The target was a class I SAM-dependent methyltransferase from Algiphilus.

Target sequence: MREPDLPSSTIREAPLLAAADTTSSHSGAALAESLSQRLAAGRRQLIARAVGLHRQRDLRVLDATAGFGRDAMLLAALGAEVDCCERHPAVYAKLREAIVLLPEDVATRMHCHAVDARVLFADARWDVIFLDPMYTPTKKQALPRAAAQALRELVGEDTDADTLLAPARAVALRRVVVKRALRAPPLAGSRPMQSLRGNSIRFDLYAPTAAES

Starting minibinder sequence: MSEKEKKEEKELVEKFRKWLKIAVLYDEGKISWKERDKELNKIDLDDIYSAPLPGGSNGVLENAKNYLEVFIKEVKDKEAKEELKELYNKYIKK

This is the structural model for those sequences.
């Protein structure tokens, strides 16, 4: 299936509408102009500082929840080599379409993977792993009560955070960066080592964990 | 060792000095987590956070301790190394 959940209410109303409006309704010139506008904020803008691109251009970054790629494209334009993971086929297809429209020097720094990011953790390391857990498909299927309860018990309210944050900290060489709404609690209740706060968002920074001996 | 490298290591010592003061104030309950982050954001800690770390903690003082132990081993300038050891003794070791 090319679009696993596009007609479902989980992705067609909130996060996909914003991303689709940005990528699907714009020409390549409009996409380049939008990226250039974000770049005009300079290398000391909050996301660049959170990742470390204000000090170093050639960082290897994993965007583990790439979505439609807005943040990954900015990081690549700032000089990072970016691996982008997006497991949902319809979102991944849109990401690939958007990359084709980018300036060549940005597009060549982006490497996309239609997998859950944890698939890559066995074989690769990154200077920084970037997580945006605000993108979460909503499960809106009409389930019997017992099935809905079983699903909640299987998934949990913070399962995505626990299944991704801890493994990411194990393979990041410098840090894991988590994008959060200003007032959201720390991901999975895990207090970061530092938070960089902007006007509408923050970035929580997490230290890498010990490598297994 | 170049004069540039010596200057960089002296600046690193001052970053640790500021970091440890902030961490202790937070640990003593004298500032909030948000005030801690505000003060830390005045320091560019990227060079410290970029070091490989054998084990990490998001605990404020424990994290500073872990990085300090790394840099005591890594810095080459003898004055900088001694200053880092003094900070360790003052804020970490009793």
């Amino acid at each position: 299936m090319r679009e696993p959940d596009l007609p479902s209410s989980t992705i067609r109303e909130a996060p996909l509408l914003a991303a689709a409006d940005t990528t699907s309704s714009h020409s390549g010139a409009a996409l380049a102009e939008s990226l250039s506008q974000r770049l005009a904020a300079g290398r000391r803008q909050l996301i660049a500082r959170a990742v470390g691109l204000h000090r170093q251009r050639d960082l290897r970054v994993l965007d583990a929840t790439a979505g439609f790629g807005r943040d990954a494209m900015l990081l690549a334009a700032l000089g990072a080599e970016v691996d982008c993971c997006e497991r949902h086929p319809a979102v991944y297809a849109k990401l690939r379409e958007a990359i084709v429209l980018l300036p060549e020097d940005v597009a060549t720094r982006m490497h996309c993977h239609a997998v859950d990011a944890r698939v890559l953790f066995a074989d690769a390391r990154w200077d920084v792993i970037f997580l945006d857990p605000m993108y979460t498909p909503t499960k809106k299927q009409a389930l019997p009560r017992a099935a809905a309860q079983a699903l909640r018990e299987l998934v949990g309210e913070d399962t995505d955070a626990d299944t991704l944050l801890a493994p990411a900290r194990a393979v990041a060489l410098r840090r894991v960066v988590v994008k959060r709404a200003l007032r959201a609690p720390p991901l999975a209740g895990s207090r970061p080592m530092q938070s960089l706060r902007g006007n509408s968002i923050r970035f929580d920074l997490y230290a890498p964990t010990a490598a297994e001996s | 060792m170049s004069e540039k490298e010596k200057k960089e290591e002296k600046e690193l010592v001052e970053k640790f000095r500021k970091w440890l003061k902030i961490a202790v104030l937070y640990d003593e309950g004298k500032i909030s987590w948000k005030e801690r982050d505000k003060e830390l954001n005045k320091i560019d800690l990227d060079d410290i956070y970029s070091a490989p770390l054998p084990g990490g903690s998001n605990g404020v003082l424990e994290n500073a301790k872990n990085y300090l132990e790394v840099f005591i081993k890594e810095v080459k300038d003898k004055e900088a190394k001694e200053e880092l050891k003094e900070l360790y003794n003052k804020y970490i070791k009793k």

All structures and binding outcomes were computed predictions rather than measurements.

## Candidate 1: R36K

Binder R36, in helix 2, formed a hydrogen bond to the backbone of target M193. The R36K variant was predicted to bind more strongly than the starting sequence and became the working design. Lysine kept both the positive charge and the hydrogen bond, so arginine's larger head group seemed unnecessary, although the contacts did not explain the gain.

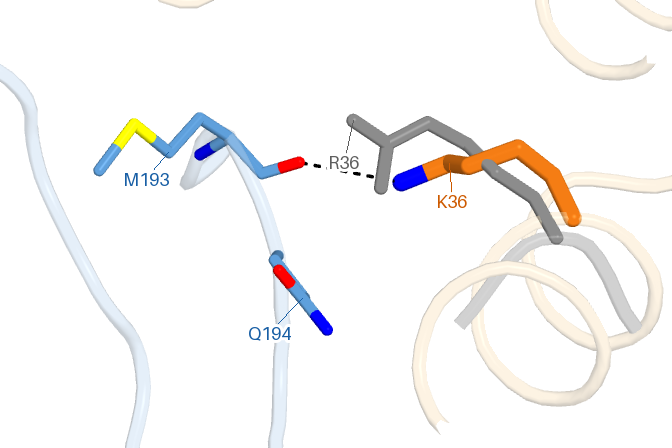
R36K near target M193 and Q194, with the old side chain gray, the new one orange and target residues blue. These views use one predicted model apiece and draw its polar contacts as dashes; the text follows the consensus of the predictions, so the two can differ.

## Candidate 2: P54E and N66A

Neither binder P54, in a loop, nor N66, in helix 4, contacted the target consistently. With P54E and N66A, the modelled interface was better than that of the working design, and both were kept.

A66 made no lasting contact, but E54 formed a backbone-to-backbone hydrogen bond with target A210. Replacing proline frees the backbone and supplies an amide hydrogen, which may have helped, though neither mutation was tested alone.

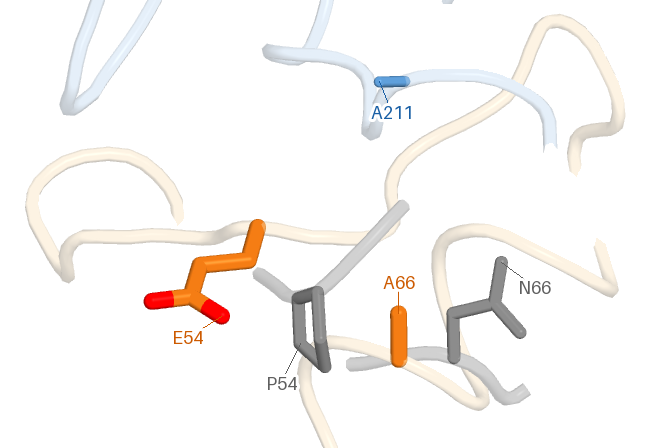
P54E and N66A, shown with target A211.

## Candidate 3: Y49E and P52L

Binder Y49, in helix 3, lay against target M193, Q194 and L205 and hydrogen-bonded to Q194, while binder loop residue P52 rested on target R174. Together, Y49E and P52L fell far below the working design in the predictions and were discarded.

No reliable binding arrangement emerged. Putting a carboxylate on a largely nonpolar patch in place of an aromatic ring was a plausible cause, but losing the rigid proline could also have mattered.

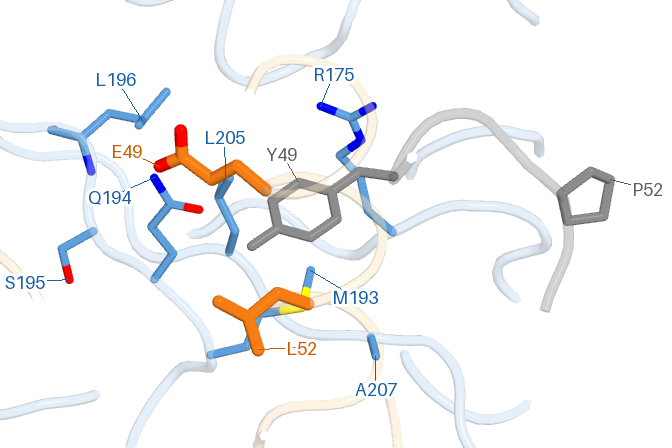
Y49E and P52L overlaid on the earlier pose, near target R175, M193, Q194 and L205.

## Candidate 4: F71Y

Binder F71, in helix 4, had no persistent contact with the target. F71Y was computed to be favorable and was carried forward. Tyrosine added a hydroxyl to the ring but gained no target partner, leaving the improvement unexplained.

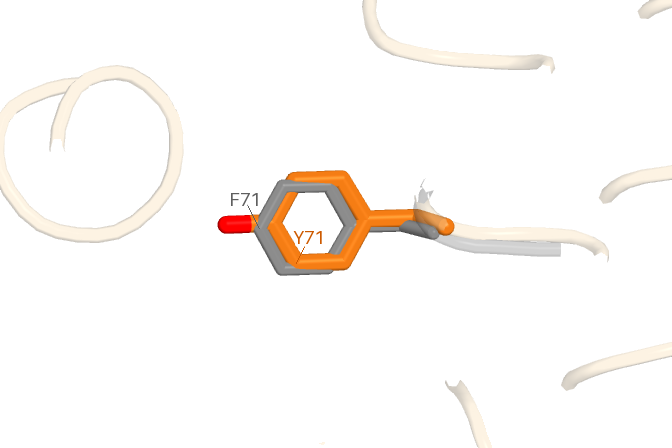
F71Y, with no target residue close enough to show.

## Candidate 5: D37N

Binder D37, in helix 2, sat against target Q194 and S195 and hydrogen-bonded to the S195 backbone. With D37N, binding was expected to go down, so aspartate stayed.

The neutral amide preserved the contacts with target S195, but neither binder N37 nor N41 now packed against target Q194. The loss of packing or charge may have been costly in this sequence context.

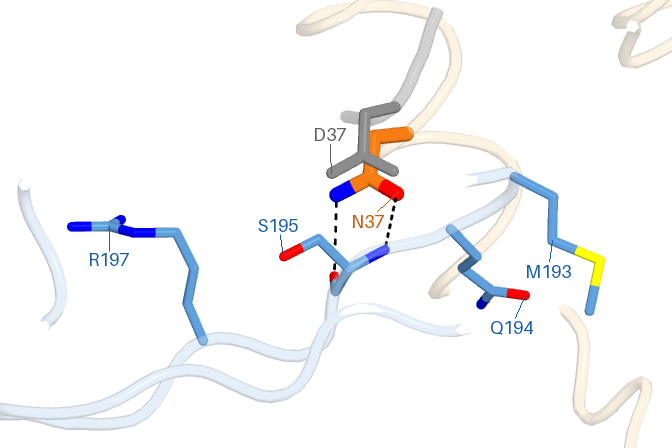
D37N beside target M193, Q194, S195 and R197.

## Candidate 6: L53I

Binder loop residue L53 leaned on target P208 and shared a backbone hydrogen bond with target L173. The L53I variant was predicted to bind far less strongly and was set aside. Both contacts survived, so they did not account for the drop. Isoleucine branches closer to the backbone, which perhaps suited the loop poorly in this version of the binder.

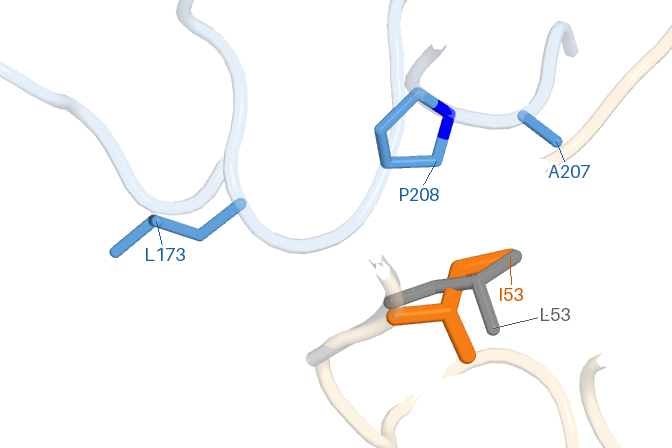
L53I beside target L173, A207 and P208.

## Candidate 7: E8L

Binder E8, in helix 1, had no regular partner on the target. The modelled interface for E8L was far worse than that of the working design, and the mutation was rejected. Leucine made no lasting target contact either. Any cost was presumably indirect, perhaps from replacing a charged helix residue with a hydrophobic one.

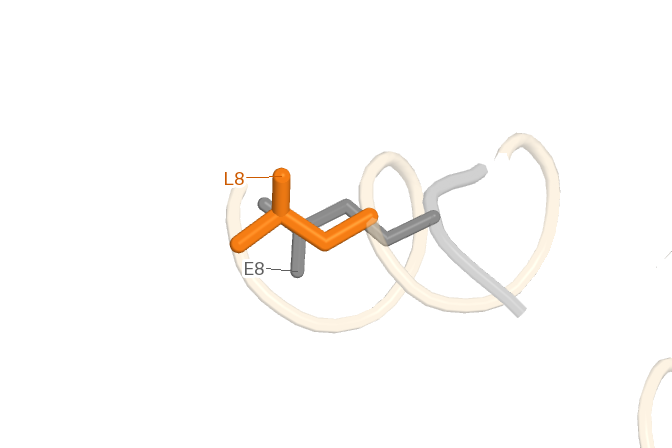
E8L, with no target residue near enough to draw.

## Candidate 8: D37N and L53I

This candidate combined D37N, where the binder met target Q194 and S195, with L53I, where it met target L173 and P208. The pair underperformed the working design in the predictions and was not adopted.

N37 held on to target S195 and I53 to target P208, but their contacts with Q194 and L173 disappeared. Other contacts rearranged, including a new salt bridge from binder D46 to target R175. The setback was smaller than for L53I alone, suggesting that the effects did not simply add.

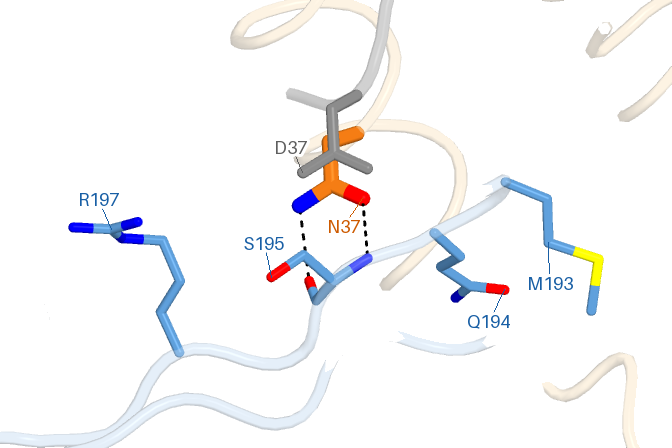
D37N with target M193, Q194, S195 and R197.

## Candidate 9: W19Y and L53I

Binder W19, in helix 1, made no sustained target contact, whereas L53 touched target L173 and P208. W19Y with L53I was predicted to be favorable, and both entered the working design.

Y19 gained no target contact, and I53 retained only the packing against P208. Elsewhere, binder W33 gained packing against target M193 and binder L40 against target Q194, while some other contacts were lost. Since this candidate differed from candidate 6 only by W19Y, the tyrosine evidently helped when I53 was present, possibly by changing how the binder's helices settled together.

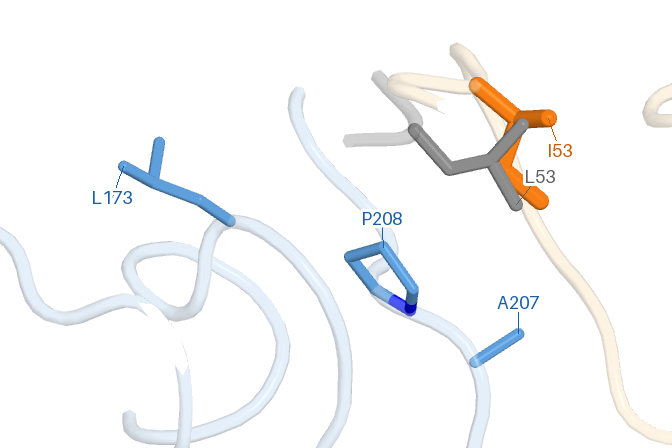
L53I with target L173, A207 and P208.

## Candidate 10: D37E and N58E

Binder D37 contacted target Q194 and S195, and binder loop residue N58 hydrogen-bonded to target R169 and S190. With D37E and N58E, binding was expected to fall sharply, and neither was kept.

The binder could not be placed with confidence. Glutamate is longer than either original residue and cannot donate hydrogen bonds as asparagine does, so either site may have lost its fit.

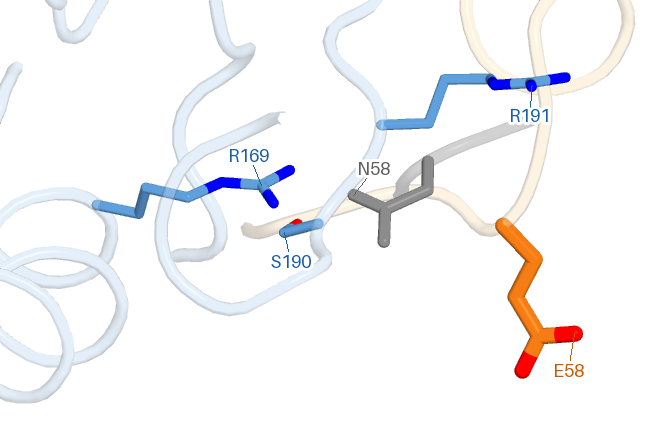
N58E superimposed on the earlier pose, near target R169, S190 and R191.

## Candidate 11: L45F

Binder L45, in the loop before helix 3, only grazed target Q194. The L45F variant was predicted to bind much less strongly, so leucine remained.

Phenylalanine made equally little contact. Salt bridges appeared from binder D37 to target R197 and from binder D44 to target R44 and R49, but some packing on target M193 and Q194 and a hydrogen bond to target H54 were lost. The bulkier ring may have disturbed the fit more than the added charge pairs could offset.

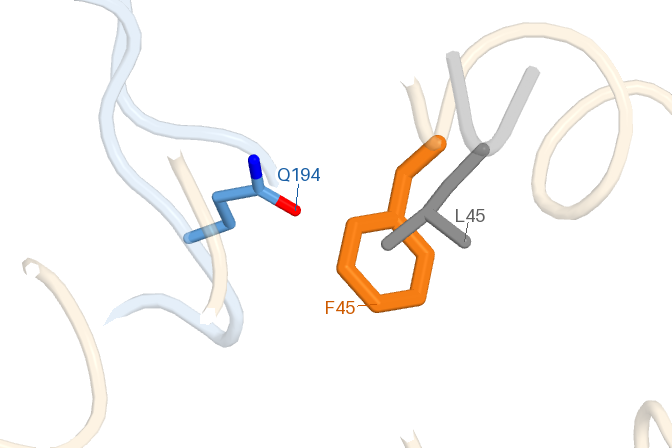
L45F near target Q194.

## Candidate 12: L40V and E54D

Binder L40, in helix 2, rested against target Q194, while binder E54 lay near the like charge of target E212. The computed interface for L40V with E54D was far worse than that of the working design, and the pair was dropped.

V40 still reached target Q194, and D54 made a backbone hydrogen bond with target A210. However, binder S50 traded its packing and side-chain bond to target R174 for a backbone bond, and binder D44 lost its bond to target H54. Either shortened side chain could have caused these shifts.

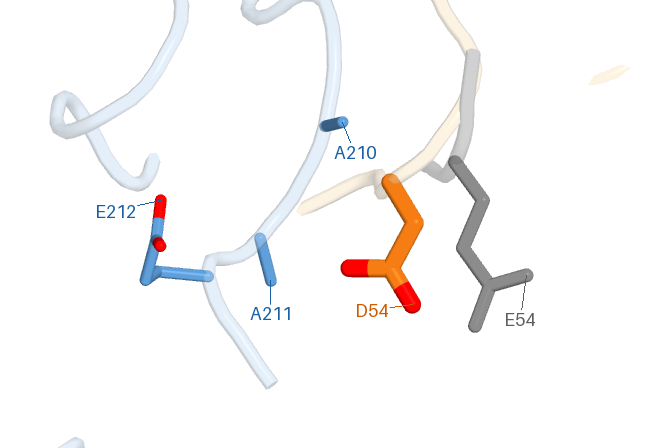
E54D beside target A210, A211 and E212.

## Candidate 13: D37N and K78E

Binder D37 still lay against target Q194 and S195, whereas K78, in helix 5, had no stable target contact. D37N with K78E outperformed the working design in the predictions, and both were retained.

N37 kept the contacts with target S195, and E78 found no target partner. Binder W33 exchanged packing on target M193 for a hydrogen bond to the target P192 backbone. K78E may have helped by making the binder more negative toward an arginine-rich site. However, the working design had also changed since D37N was tried alone, so neither mutation could take the credit.

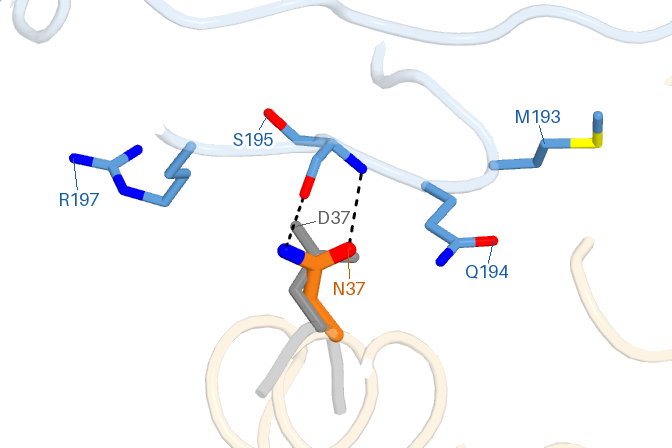
D37N near target M193, Q194, S195 and R197.

## Candidate 14: Y26Q and G55W

Binder Y26, in helix 1, brushed target R191, and binder loop residue G55 lightly touched target P208 and A210. Y26Q with G55W was modelled as strongly unfavorable and was rejected.

Q26 had no lasting target contact, and W55 made only glancing ones despite its size. Binder K15 also came near the like charge of target R55. The loop may have needed glycine's flexibility, though the loss of tyrosine could not be excluded as a cause.

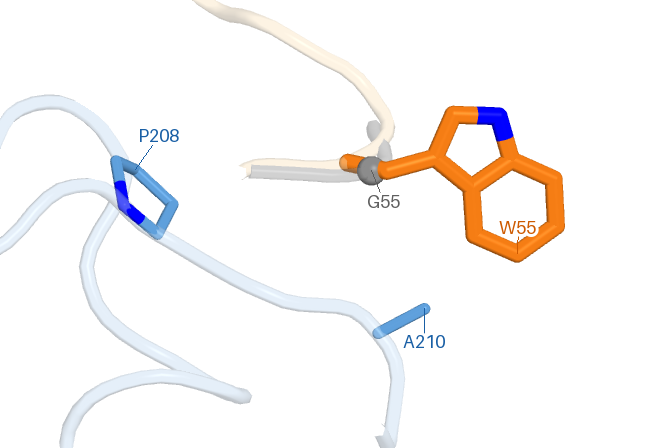
G55W beside target P208 and A210.

## Candidate 15: S50Y and Y67Q

Binder S50, in helix 3, nestled against target R174 and hydrogen-bonded to it and R175. Binder Y67, in helix 4, skimmed target R174, M193, A207 and P208. With S50Y and Y67Q, predicted binding dropped steeply, and the working design was left unchanged.

The binder shifted on the target. Y50 lay against target R175, M193 and L205 through A207 and bonded to Q194, while Q67 lost contact. Binder L40 and D46 lost their packing on target Q194 and R55, respectively. The large ring may have won its contacts by displacing the binder, although it was not tested alone.

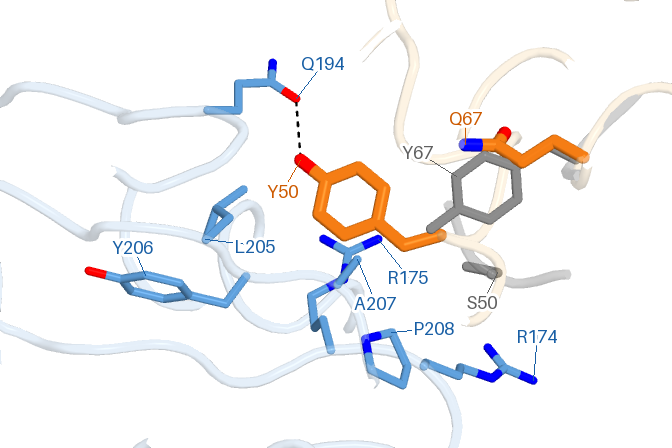
S50Y and Y67Q, with the old binder overlaid on the new pose, near target R174, R175, Q194 and L205 through P208.

## Candidate 16: G56L

Binder loop residue G56 shared a backbone-to-backbone hydrogen bond with target P208. The G56L variant was expected to bind far more weakly and was discarded. Its position on the target was uncertain. Glycine, lacking a side chain, probably allowed a close approach or a backbone turn that leucine could not reproduce.

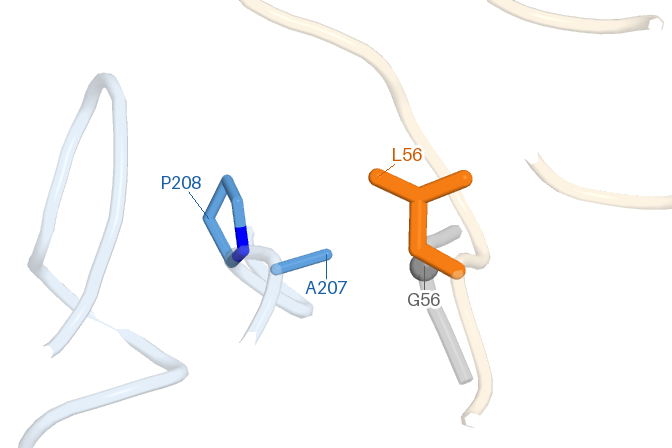
G56L near target A207 and P208.

## Candidate 17: I53V and N58F

Binder I53 rested on target P208, and binder N58 hydrogen-bonded to target R169 and S190. The predicted interface for I53V with N58F was much worse than that of the working design, so neither was adopted.

No dependable model of the complex resulted. Phenylalanine could not replace asparagine's side-chain hydrogen bonds, and valine offered less packing surface, so either might have contributed.

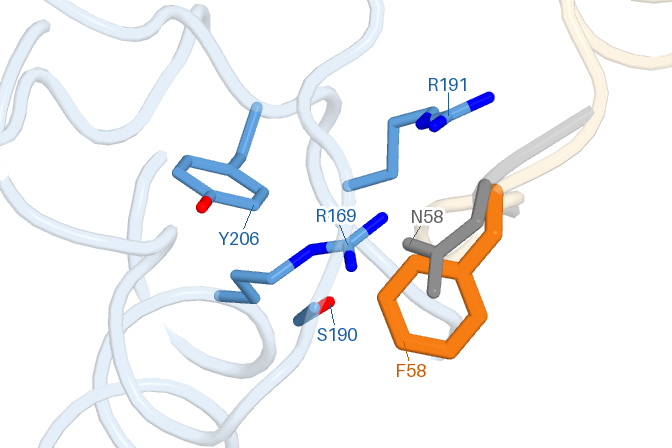
N58F overlaid on the earlier pose, near target R169, S190, R191 and Y206.

## The final design and the target's preferences

Candidate 13 was the best overall, with a confidently modelled interface and far better predicted binding than the start. It carried W19Y, R36K, D37N, L53I, P54E, N66A, F71Y and K78E.

Final sequence: MSEKEKKEEKELVEKFRKYLKIAVLYDEGKISWKEKNKELNKIDLDDIYSAPIEGGSNGVLENAKAYLEVYIKEVKDEEAKEELKELYNKYIKK

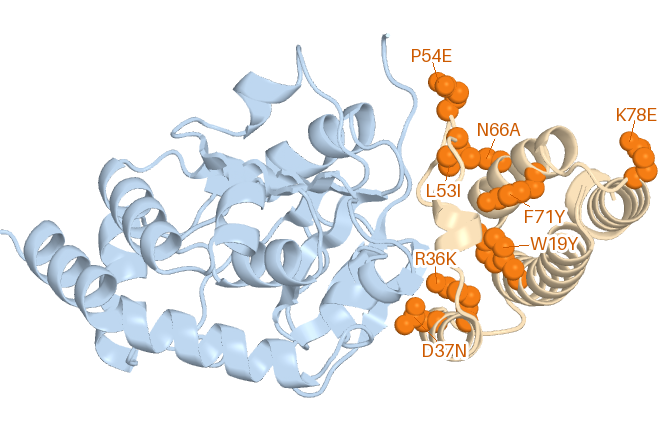
The final complex, with the target pale blue, the binder pale orange and side chains changed from the start shown as orange spheres.

The predictions favored a binder whose helix 2 followed the target strand from M193 to S195. Polar K36, N37 and N41 hydrogen-bonded to that strand's backbone, while L40 packed against target Q194 and aromatic W33 covered target R191 and P192. The preference between asparagine and aspartate at binder position 37 depended on the rest of the sequence.

Around helix 3, the favored design set acidic D44, D46 and D47 against target H54, R55 and R175, aromatic Y49 against target M193 and L205, and small, polar S50 beside target R174. The following binder loop supplied hydrophobic I53 and flexible G56 at target P208, and the N58 amide at target R169 and S190. Away from the interface, the predictions favored tyrosine at binder position 71 and, alongside I53, at position 19.

They disfavored E8L, L45F and G56L individually, and L53I without W19Y. Charge at binder position 49, bulk at 50 or 55, shorter side chains at 40 and 54, and replacement of N58 also looked best avoided, although that evidence came only from paired mutations.